# Tuning a minibinder against a ubiquitin-conjugating enzyme E2

The target is ubiquitin-conjugating enzyme E2 from *Encephalitozoon cuniculi*.

Target sequence: MSNLERLLAEQENLVKSRKYKFYAIPLPERPKKNITRWECGIPGPQDDVYEGSYYTLYVDFPDDYPFSPPQVMFKYPVYHPNVYPTNQVCLDIIGDRWKPSLNIMNVLCGIQQLLGSPNTRSPANTDASGCLRRDPAGYLESVRENIKRYHSKPEWRGL

Starting binder sequence: SNLSPEERALKAYEEGNQYILRLRDIFMQLPLEEAKKKAKKLKKEFEEKAKKGSETMKRLFEGFKLYMEVFKEMLKEAEEAARQ

Predicted complex (target, then binder):
Amino acid sequence: MSNLERLLAEQENLVKSRKYKFYAIPLPERPKKNITRWECGIPGPQDDVYEGSYYTLYVDFPDDYPFSPPQVMFKYPVYHPNVYPTNQVCLDIIGDRWKPSLNIMNVLCGIQQLLGSPNTRSPANTDASGCLRRDPAGYLESVRENIKRYHSKPEWRGL
Amino acid sequence: SNLSPEERALKAYEEGNQYILRLRDIFMQLPLEEAKKKAKKLKKEFEEKAKKGSETMKRLFEGFKLYMEVFKEMLKEAEEAARQ
């Protein structure tokens, strides 16, 4: 579906909700693939360990959006029970609980909440999930290190 | 000039979002005070384009101004965190 007005309206609504401090920017068209990709940014949740964090994501919209969910991956490595080693996000509302009435704002809010409230029953990353279970303080240390390395500074600082 | 209304809207959508991508690059590549100066120049460029542009271009320029505030806050917080 090439619904330009829907995509523009979702982008507008997202940035107008300034309290979230999200961004969403369509990336240039890809000639070989008929996939719409947005670059999105979200701050980490309000827990102390996430203070000062900001995450960049890619959101891939399927041809039949909104009847199928988008796929979401972090741009940089994230240490979290529900993020695959490939950076792909595992979240129910972009999987078996997707509904066409959901939109990108709902997805981004859900991912932000997921960062602070991991689901350990069916982990995408068993090492992170196991660490959270056995050693919660060590888990938080690893989260802080991951944020310091990848999610707390602009790219120019890591040069 | 021979573009359909849909083709004109798509072209404006792509062009306007290129300005927003350039804004994102500024705030990701430069320190805060330098980024603010370059973003101000880019804002003037886009504003002049949007004054002559389609409704789609004008809508994207309004978004651009809001993105500037998001990116400024993001970079400010990152710089403060780096000082600790």
């Amino acid at each position: 579906m090439s619904n330009l007005e829907r995509l523009l309206a979702e982008q507008e609504n997202l940035v107008k909700s300034r309290k979230y401090k999200f961004y969403a920017i369509p990336l240039p068209e890809r000639p070989k693939k008929n996939i719409t990709r947005w670059e999105c940014g979200i701050p980490g949740p309000q827990d102390d360990v996430y203070e000062g964090s900001y995450y960049t994501l890619y959101v891939d919209f399927p041809d039949d959006y909104p009847f199928s969910p988008p796929q979401v991956m972090f741009k940089y490595p994230v240490y979290h029970p529900n993020v695959y080693p490939t950076n792909q996000v595992c979240l129910d509302i972009i999987g078996d609980r997707w509904k066409p009435s959901l939109n990108i704002m709902n997805v981004l809010c859900g991912i932000q909440q997921l960062l602070g409230s991991p689901n350990t029953r069916s982990p995408a990353n068993t090492d992170a999930s196991g660490c959270l279970r056995r050693d919660p303080a060590g888990y938080l240390e690893s989260v802080r290190e991951n944020i310091k390395r990848y999610h707390s500074k602009p790219e120019w600082r890591g040069l | 000039s021979n573009l359909s209304p849909e083709e004109r809207a798509l072209k404006a959508y792509e062009e306007g979002n290129q300005y927003i991508l350039r804004l994102r690059d500024i705030f990701m590549q430069l320190p805060l005070e330098e980024a603010k100066k370059k973003a101000k120049k880019l804002k003037k460029e886009f504003e002049e384009k949007a004054k002559k542009g389609s409704e789609t271009m004008k809508r994207l320029f309004e978004g651009f101004k809001l993105y500037m505030e998001v990116f400024k806050e993001m970079l400010k917080e990152a710089e403060e965190a780096a000082r600790q």

Every structure and every effect on binding described here comes from computation, not measurement.

## The binder's helices and the loop after helix 1

The first candidate changes leucine 60 to phenylalanine in binder helix 3, and the model expects binding to fall. Both side chains rest against target Leu8, so the ring finds no new partner, while binder Arg59 stops packing against target Glu12. The site may suit a flexible aliphatic group better than a rigid ring.

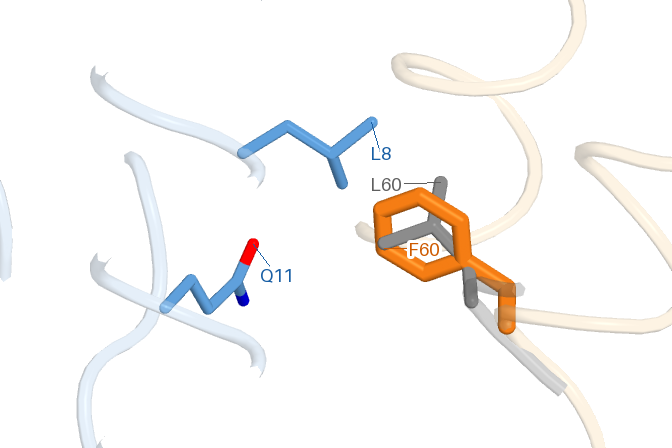
Leucine 60 to phenylalanine beside target Leu8 and Gln11, with the old side chain gray, the new one orange and target residues blue. The close-ups each come from a single predicted structure, whose polar contacts are dashed; only those that persist from model to model count as bonds in the text.

Predicted affinity after mutating proline 31 to arginine is about unchanged. Neither residue makes steady contact with the target from this binder loop, so the added charge has no evident partner. The starting design remains the running best.

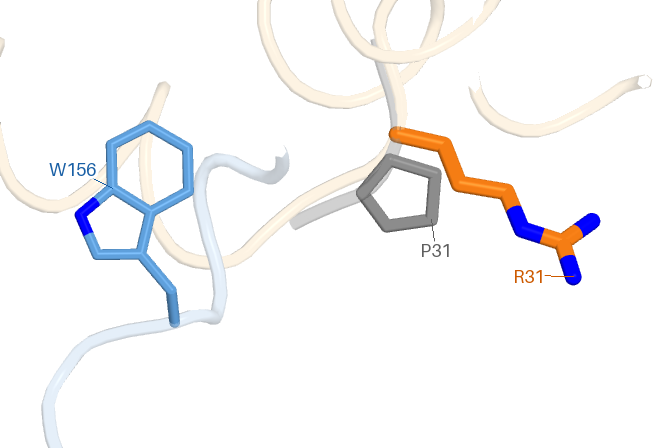
Proline 31 to arginine, shown with target Trp156.

The arginine 24 to isoleucine variant, in binder helix 1, comes out far behind the running best in predicted affinity. Arginine lies against target Ile25 and forms salt bridges with target Glu39 and Glu155. Isoleucine keeps the Ile25 contact and adds target Tyr23, but cannot pair with a carboxylate. The extra packing apparently does not make up for the lost charge.

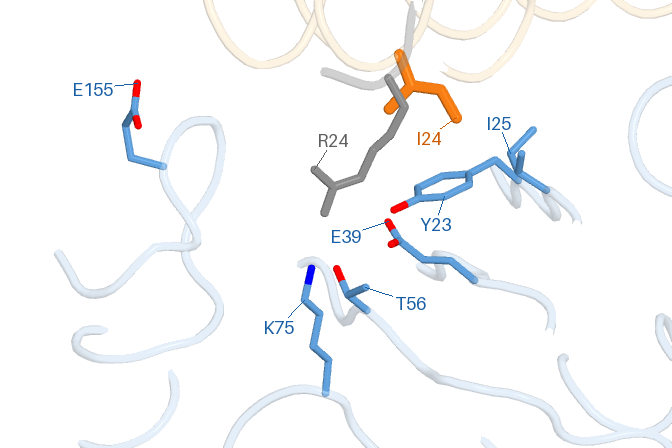
Arginine 24 to isoleucine among target Tyr23, Ile25, Glu39 and Glu155.

Changing phenylalanine 71 to isoleucine in helix 3 sharply reduces predicted target engagement. Phenylalanine sits against target Tyr23, and with isoleucine the model cannot place the binder reliably. Both residues are hydrophobic, so the ring's reach and flat shape probably matter, although there are no trustworthy new contacts to confirm this.

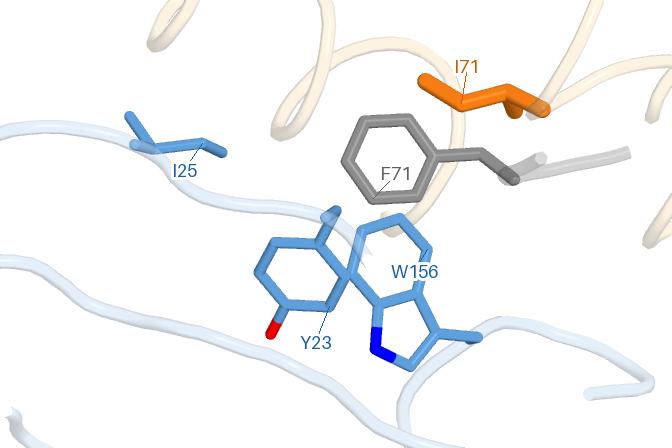
Phenylalanine 71 to isoleucine near target Tyr23, Ile25 and Trp156.

For tyrosine 13 to methionine with phenylalanine 27 to lysine, both in helix 1, the model expects binding to fall steeply. Binder Tyr13 spans target Leu4, Leu8 and Pro26, whereas binder Phe27 only grazes target Trp156. The variant has no dependable docking arrangement. Losing the tyrosine's broad contact is a plausible cause, but the lysine could also disturb the binder, and this candidate cannot separate them.

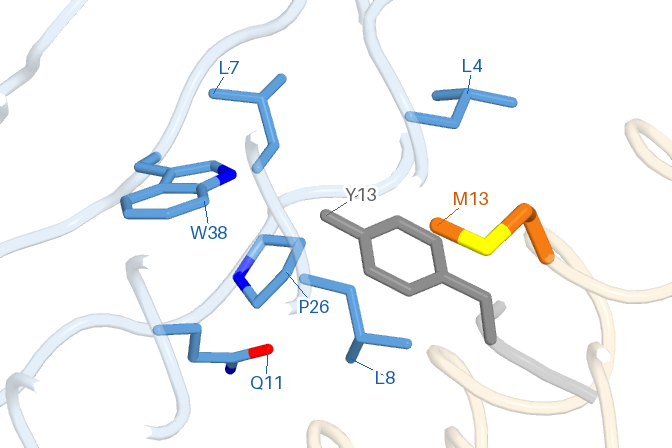
Tyrosine 13 to methionine, with target Leu4, Leu7, Leu8, Gln11, Pro26 and Trp38.

## The target's N-terminal helix and C-terminal tail

Predicted affinity after mutating glycine 63 to isoleucine is improved. Glycine, in binder helix 3, has no side chain and hardly reaches target Val15. Isoleucine packs against Gln11, Glu12 and Val15 on the target helix, and binder Tyr13 gains a hydrogen bond to that same Gln11. A few neighboring contacts are traded, but the likely benefit is that a gap is filled. This candidate becomes the running best, and Ile63 is carried forward.

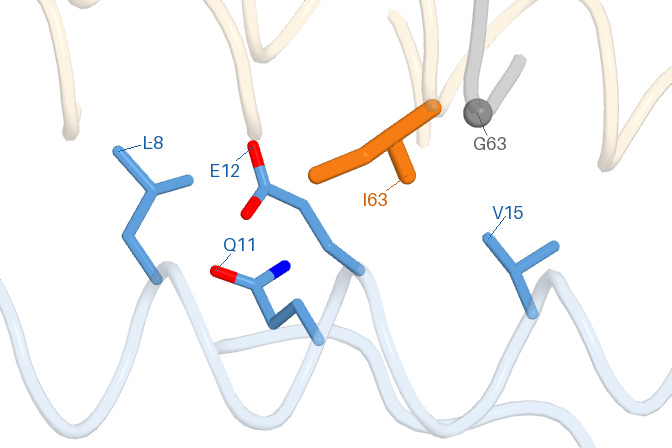
Glycine 63 to isoleucine facing target Leu8, Gln11, Glu12 and Val15.

The variant combining alanine 9 to asparagine with alanine 78 to phenylalanine comes out behind the running best in predicted affinity. At opposite ends of the interface, binder Asn9 now meets target Leu4, and binder Phe78 meets Pro154, Arg157 and Leu159 in the target's tail. However, binder Glu79 and Ala82 lose target Leu159, and binder Tyr13 loses its hydrogen bond. The new contacts may simply displace useful ones, though neither mutation can be blamed individually.

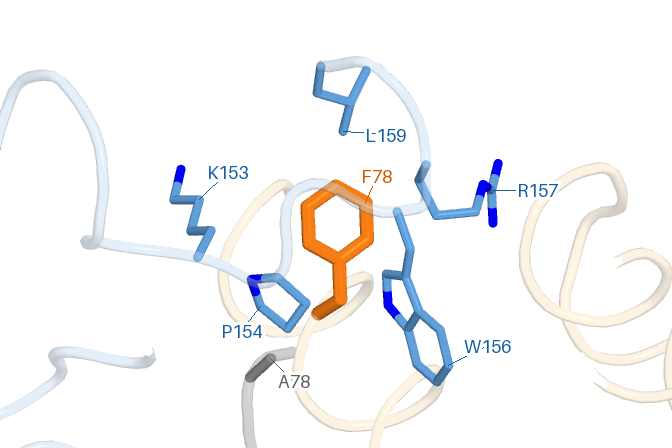
Alanine 78 to phenylalanine beside target Lys153, Pro154, Trp156, Arg157 and Leu159.

With leucine 30 to methionine, predicted target engagement is comparable to the running best. This binder loop position brushes target Gly158 before and target Arg157 after. Contacts with the tail shift, but such a glancing position probably contributes little with either side chain, and the mutation is not kept.

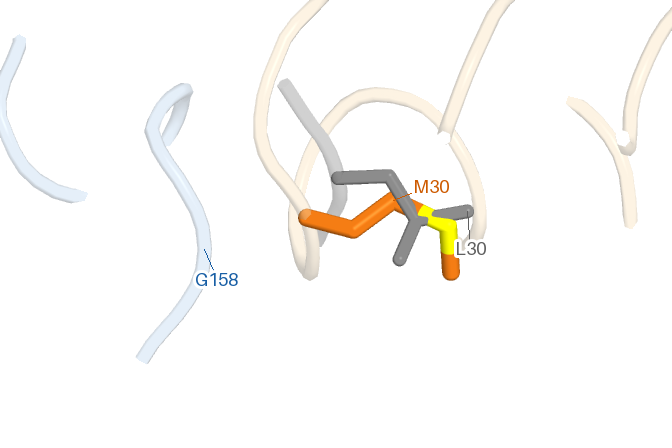
Leucine 30 to methionine, shown with target Gly158.

For threonine 56 to aspartate in helix 3, the model expects binding to fall. Threonine lightly touches target Leu8, while aspartate has no steady partner. Binder Ile63 also shifts toward Leu8 and away from target Gln11 and Val15, and the hydrogen bond from binder Tyr13 disappears. A charge beside a hydrophobic patch may unsettle the nearby packing.

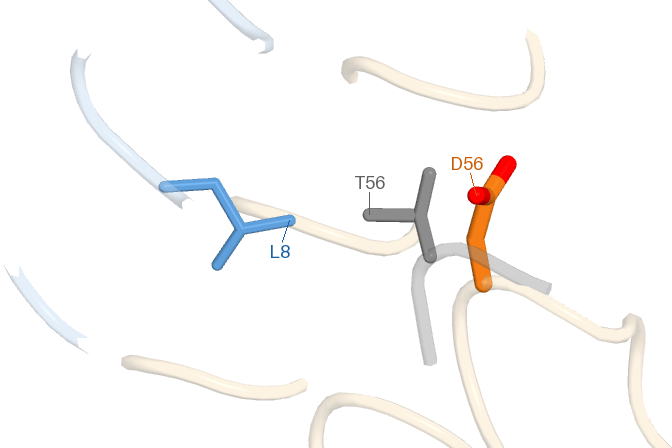
Threonine 56 to aspartate near target Leu8.

## Along helix 3 and across to helix 1

Predicted affinity after mutating tyrosine 67 to aspartate is essentially unchanged. The binder's tyrosine packs against target Val15 and Tyr23 and hydrogen-bonds to the backbone of target Ala24, whereas aspartate scarcely reaches any of them. Binder Leu66 and Glu69 regain contacts with the target helix, but others are lost, and the contacts do not explain the tolerance. Tyr67 stays.

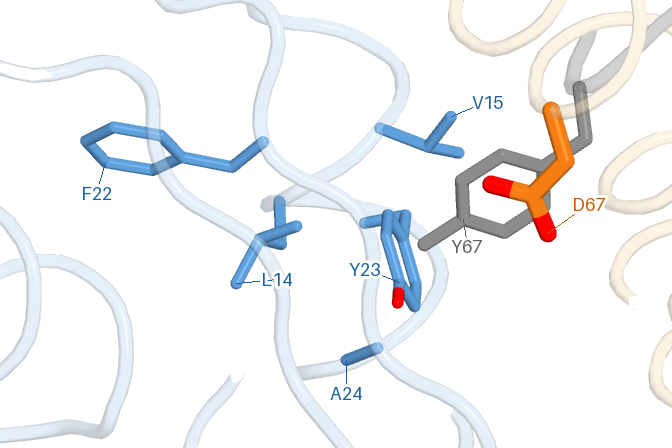
Tyrosine 67 to aspartate among target Leu14, Val15, Phe22, Tyr23 and Ala24.

The methionine 74 to glutamate variant comes out about even with the running best in predicted affinity. Methionine lies against target Lys21, Tyr54 and Trp156. Glutamate keeps Trp156 and forms salt bridges with target Arg18, Lys21 and Arg157. These may only offset the lost packing and the cost of stripping water from a charge. Met74 is retained.

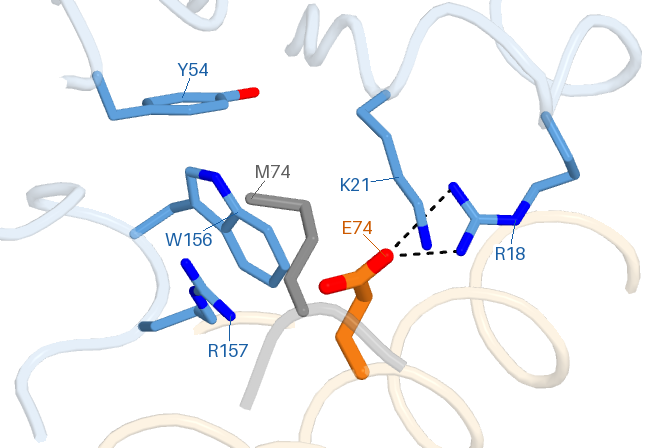
Methionine 74 to glutamate with target Arg18, Lys21, Tyr54, Trp156 and Arg157.

Changing asparagine 17 to tyrosine together with arginine 59 to tyrosine greatly reduces predicted target engagement. Binder Asn17, in helix 1, hydrogen-bonds to target Gln11, and binder Arg59, in helix 3, forms salt bridges with target Glu5 and Glu12. The variant docks differently: Tyr17 lies on target Ile25, Leu27 and Pro28, while Tyr59 reaches target Leu4, Leu7, Leu8 and Pro26 and hydrogen-bonds to Gln11 and Trp38. The original polar pairs may have held the binder in register, though their separate roles are unresolved.

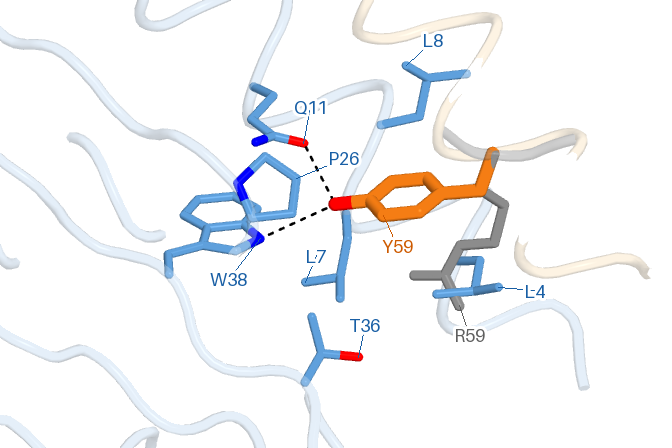
Arginine 59 to tyrosine, with the old binder laid onto the new pose, near target Leu4, Leu7, Leu8, Gln11, Pro26 and Trp38.

For alanine 78 to methionine with alanine 82 to leucine, at the end of helix 3, the model expects binding to fall. Binder Met78 reaches target Tyr54, Ser152, Lys153 and Pro154, and position 82 trades target Leu159 for Lys153. Binder Glu79 also loses Leu159, and the Tyr13 hydrogen bond goes. As with Phe78, added bulk may displace the target's tail, but neither candidate tests position 78 alone.

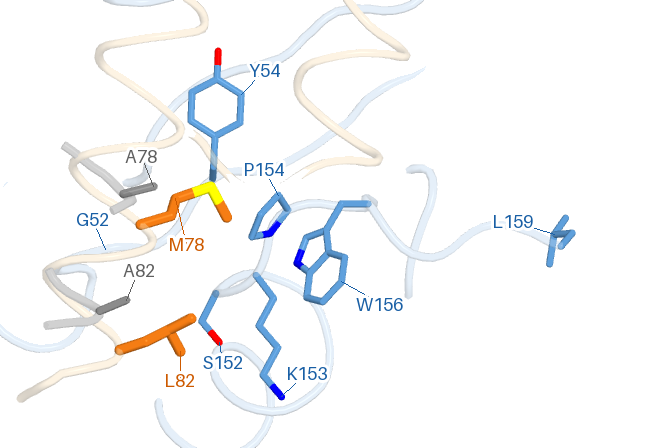
Alanine 78 to methionine and alanine 82 to leucine, with target Tyr54, Ser152, Lys153, Pro154, Trp156 and Leu159.

## Helix 1 and the target's strands

Predicted affinity after mutating isoleucine 20 to leucine and arginine 24 to lysine is improved. Binder Leu20 still packs against target Ile25. Binder Lys24, like the arginine in the running best, lies along target Tyr23 and Ile25 and pairs with Glu39, keeping the charge that isoleucine lacked. The only new contact joins binder Tyr67 to target Ile25, suggesting a subtly better fit that cannot be credited to either mutation alone. Both are carried forward in the new running best.

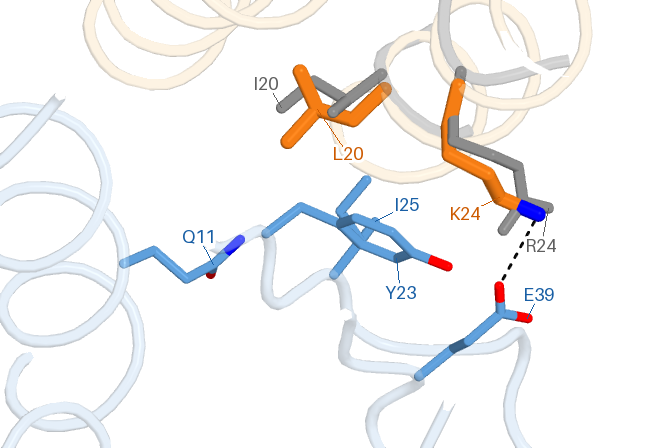
Isoleucine 20 to leucine and arginine 24 to lysine beside target Gln11, Tyr23, Ile25 and Glu39.

The variant combining alanine 9 to glycine with asparagine 17 to leucine comes out behind the running best in predicted affinity. Binder position 9 still only skims target Leu4. Binder Leu17 keeps target Pro26 but cannot hydrogen-bond to Gln11, and binder Tyr13 and Lys24 lose some packing despite gains elsewhere. The missing hydrogen bond, glycine's tendency to loosen a helix, or both could be responsible.

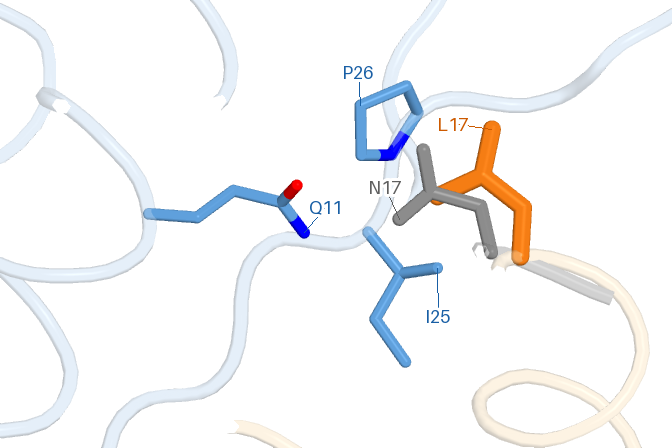
Asparagine 17 to leucine near target Gln11, Ile25 and Pro26.

## The interface as a whole

The best design overall carries glycine 63 to isoleucine, isoleucine 20 to leucine and arginine 24 to lysine. It is predicted to bind far better than the starting design, with a confidently modelled interface.

Final binder sequence: SNLSPEERALKAYEEGNQYLLRLKDIFMQLPLEEAKKKAKKLKKEFEEKAKKGSETMKRLFEIFKLYMEVFKEMLKEAEEAARQ

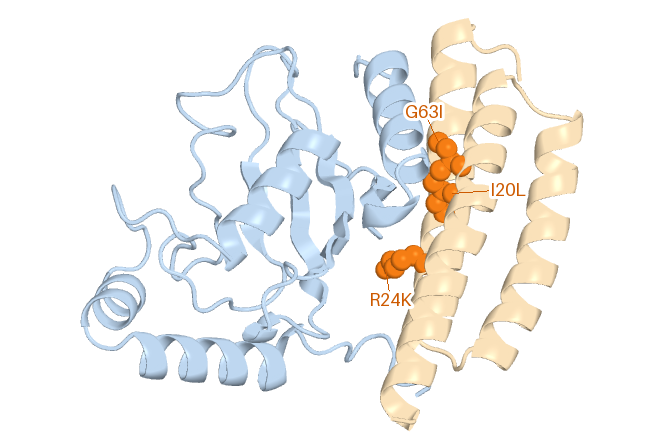
The final complex, with the target pale blue, the binder pale orange and side chains that differ from the start as orange spheres.

The predictions favor a binder that covers both the target's N-terminal helix and the strand from Tyr23 to Pro26. They favor isoleucine at binder position 63 against target Val15, an aromatic ring at 71 against target Tyr23, leucine at 60 against target Leu8, and a positive side chain at 24 for target Glu39, best as Lys24 together with Leu20. On evidence from paired mutations only, they also favor keeping binder Tyr13 and Asn17 around target Gln11, and binder Arg59 opposite target Glu5 and Glu12.

Binder positions 30, 31, 67 and 74 tolerate the substitutions tried, without predicted gain. The predictions argue against aspartate at 56, a ring at 60, losing the charge at 24 or the ring at 71 and, more tentatively, bulky residues at 78 and 82 beside the target's tail.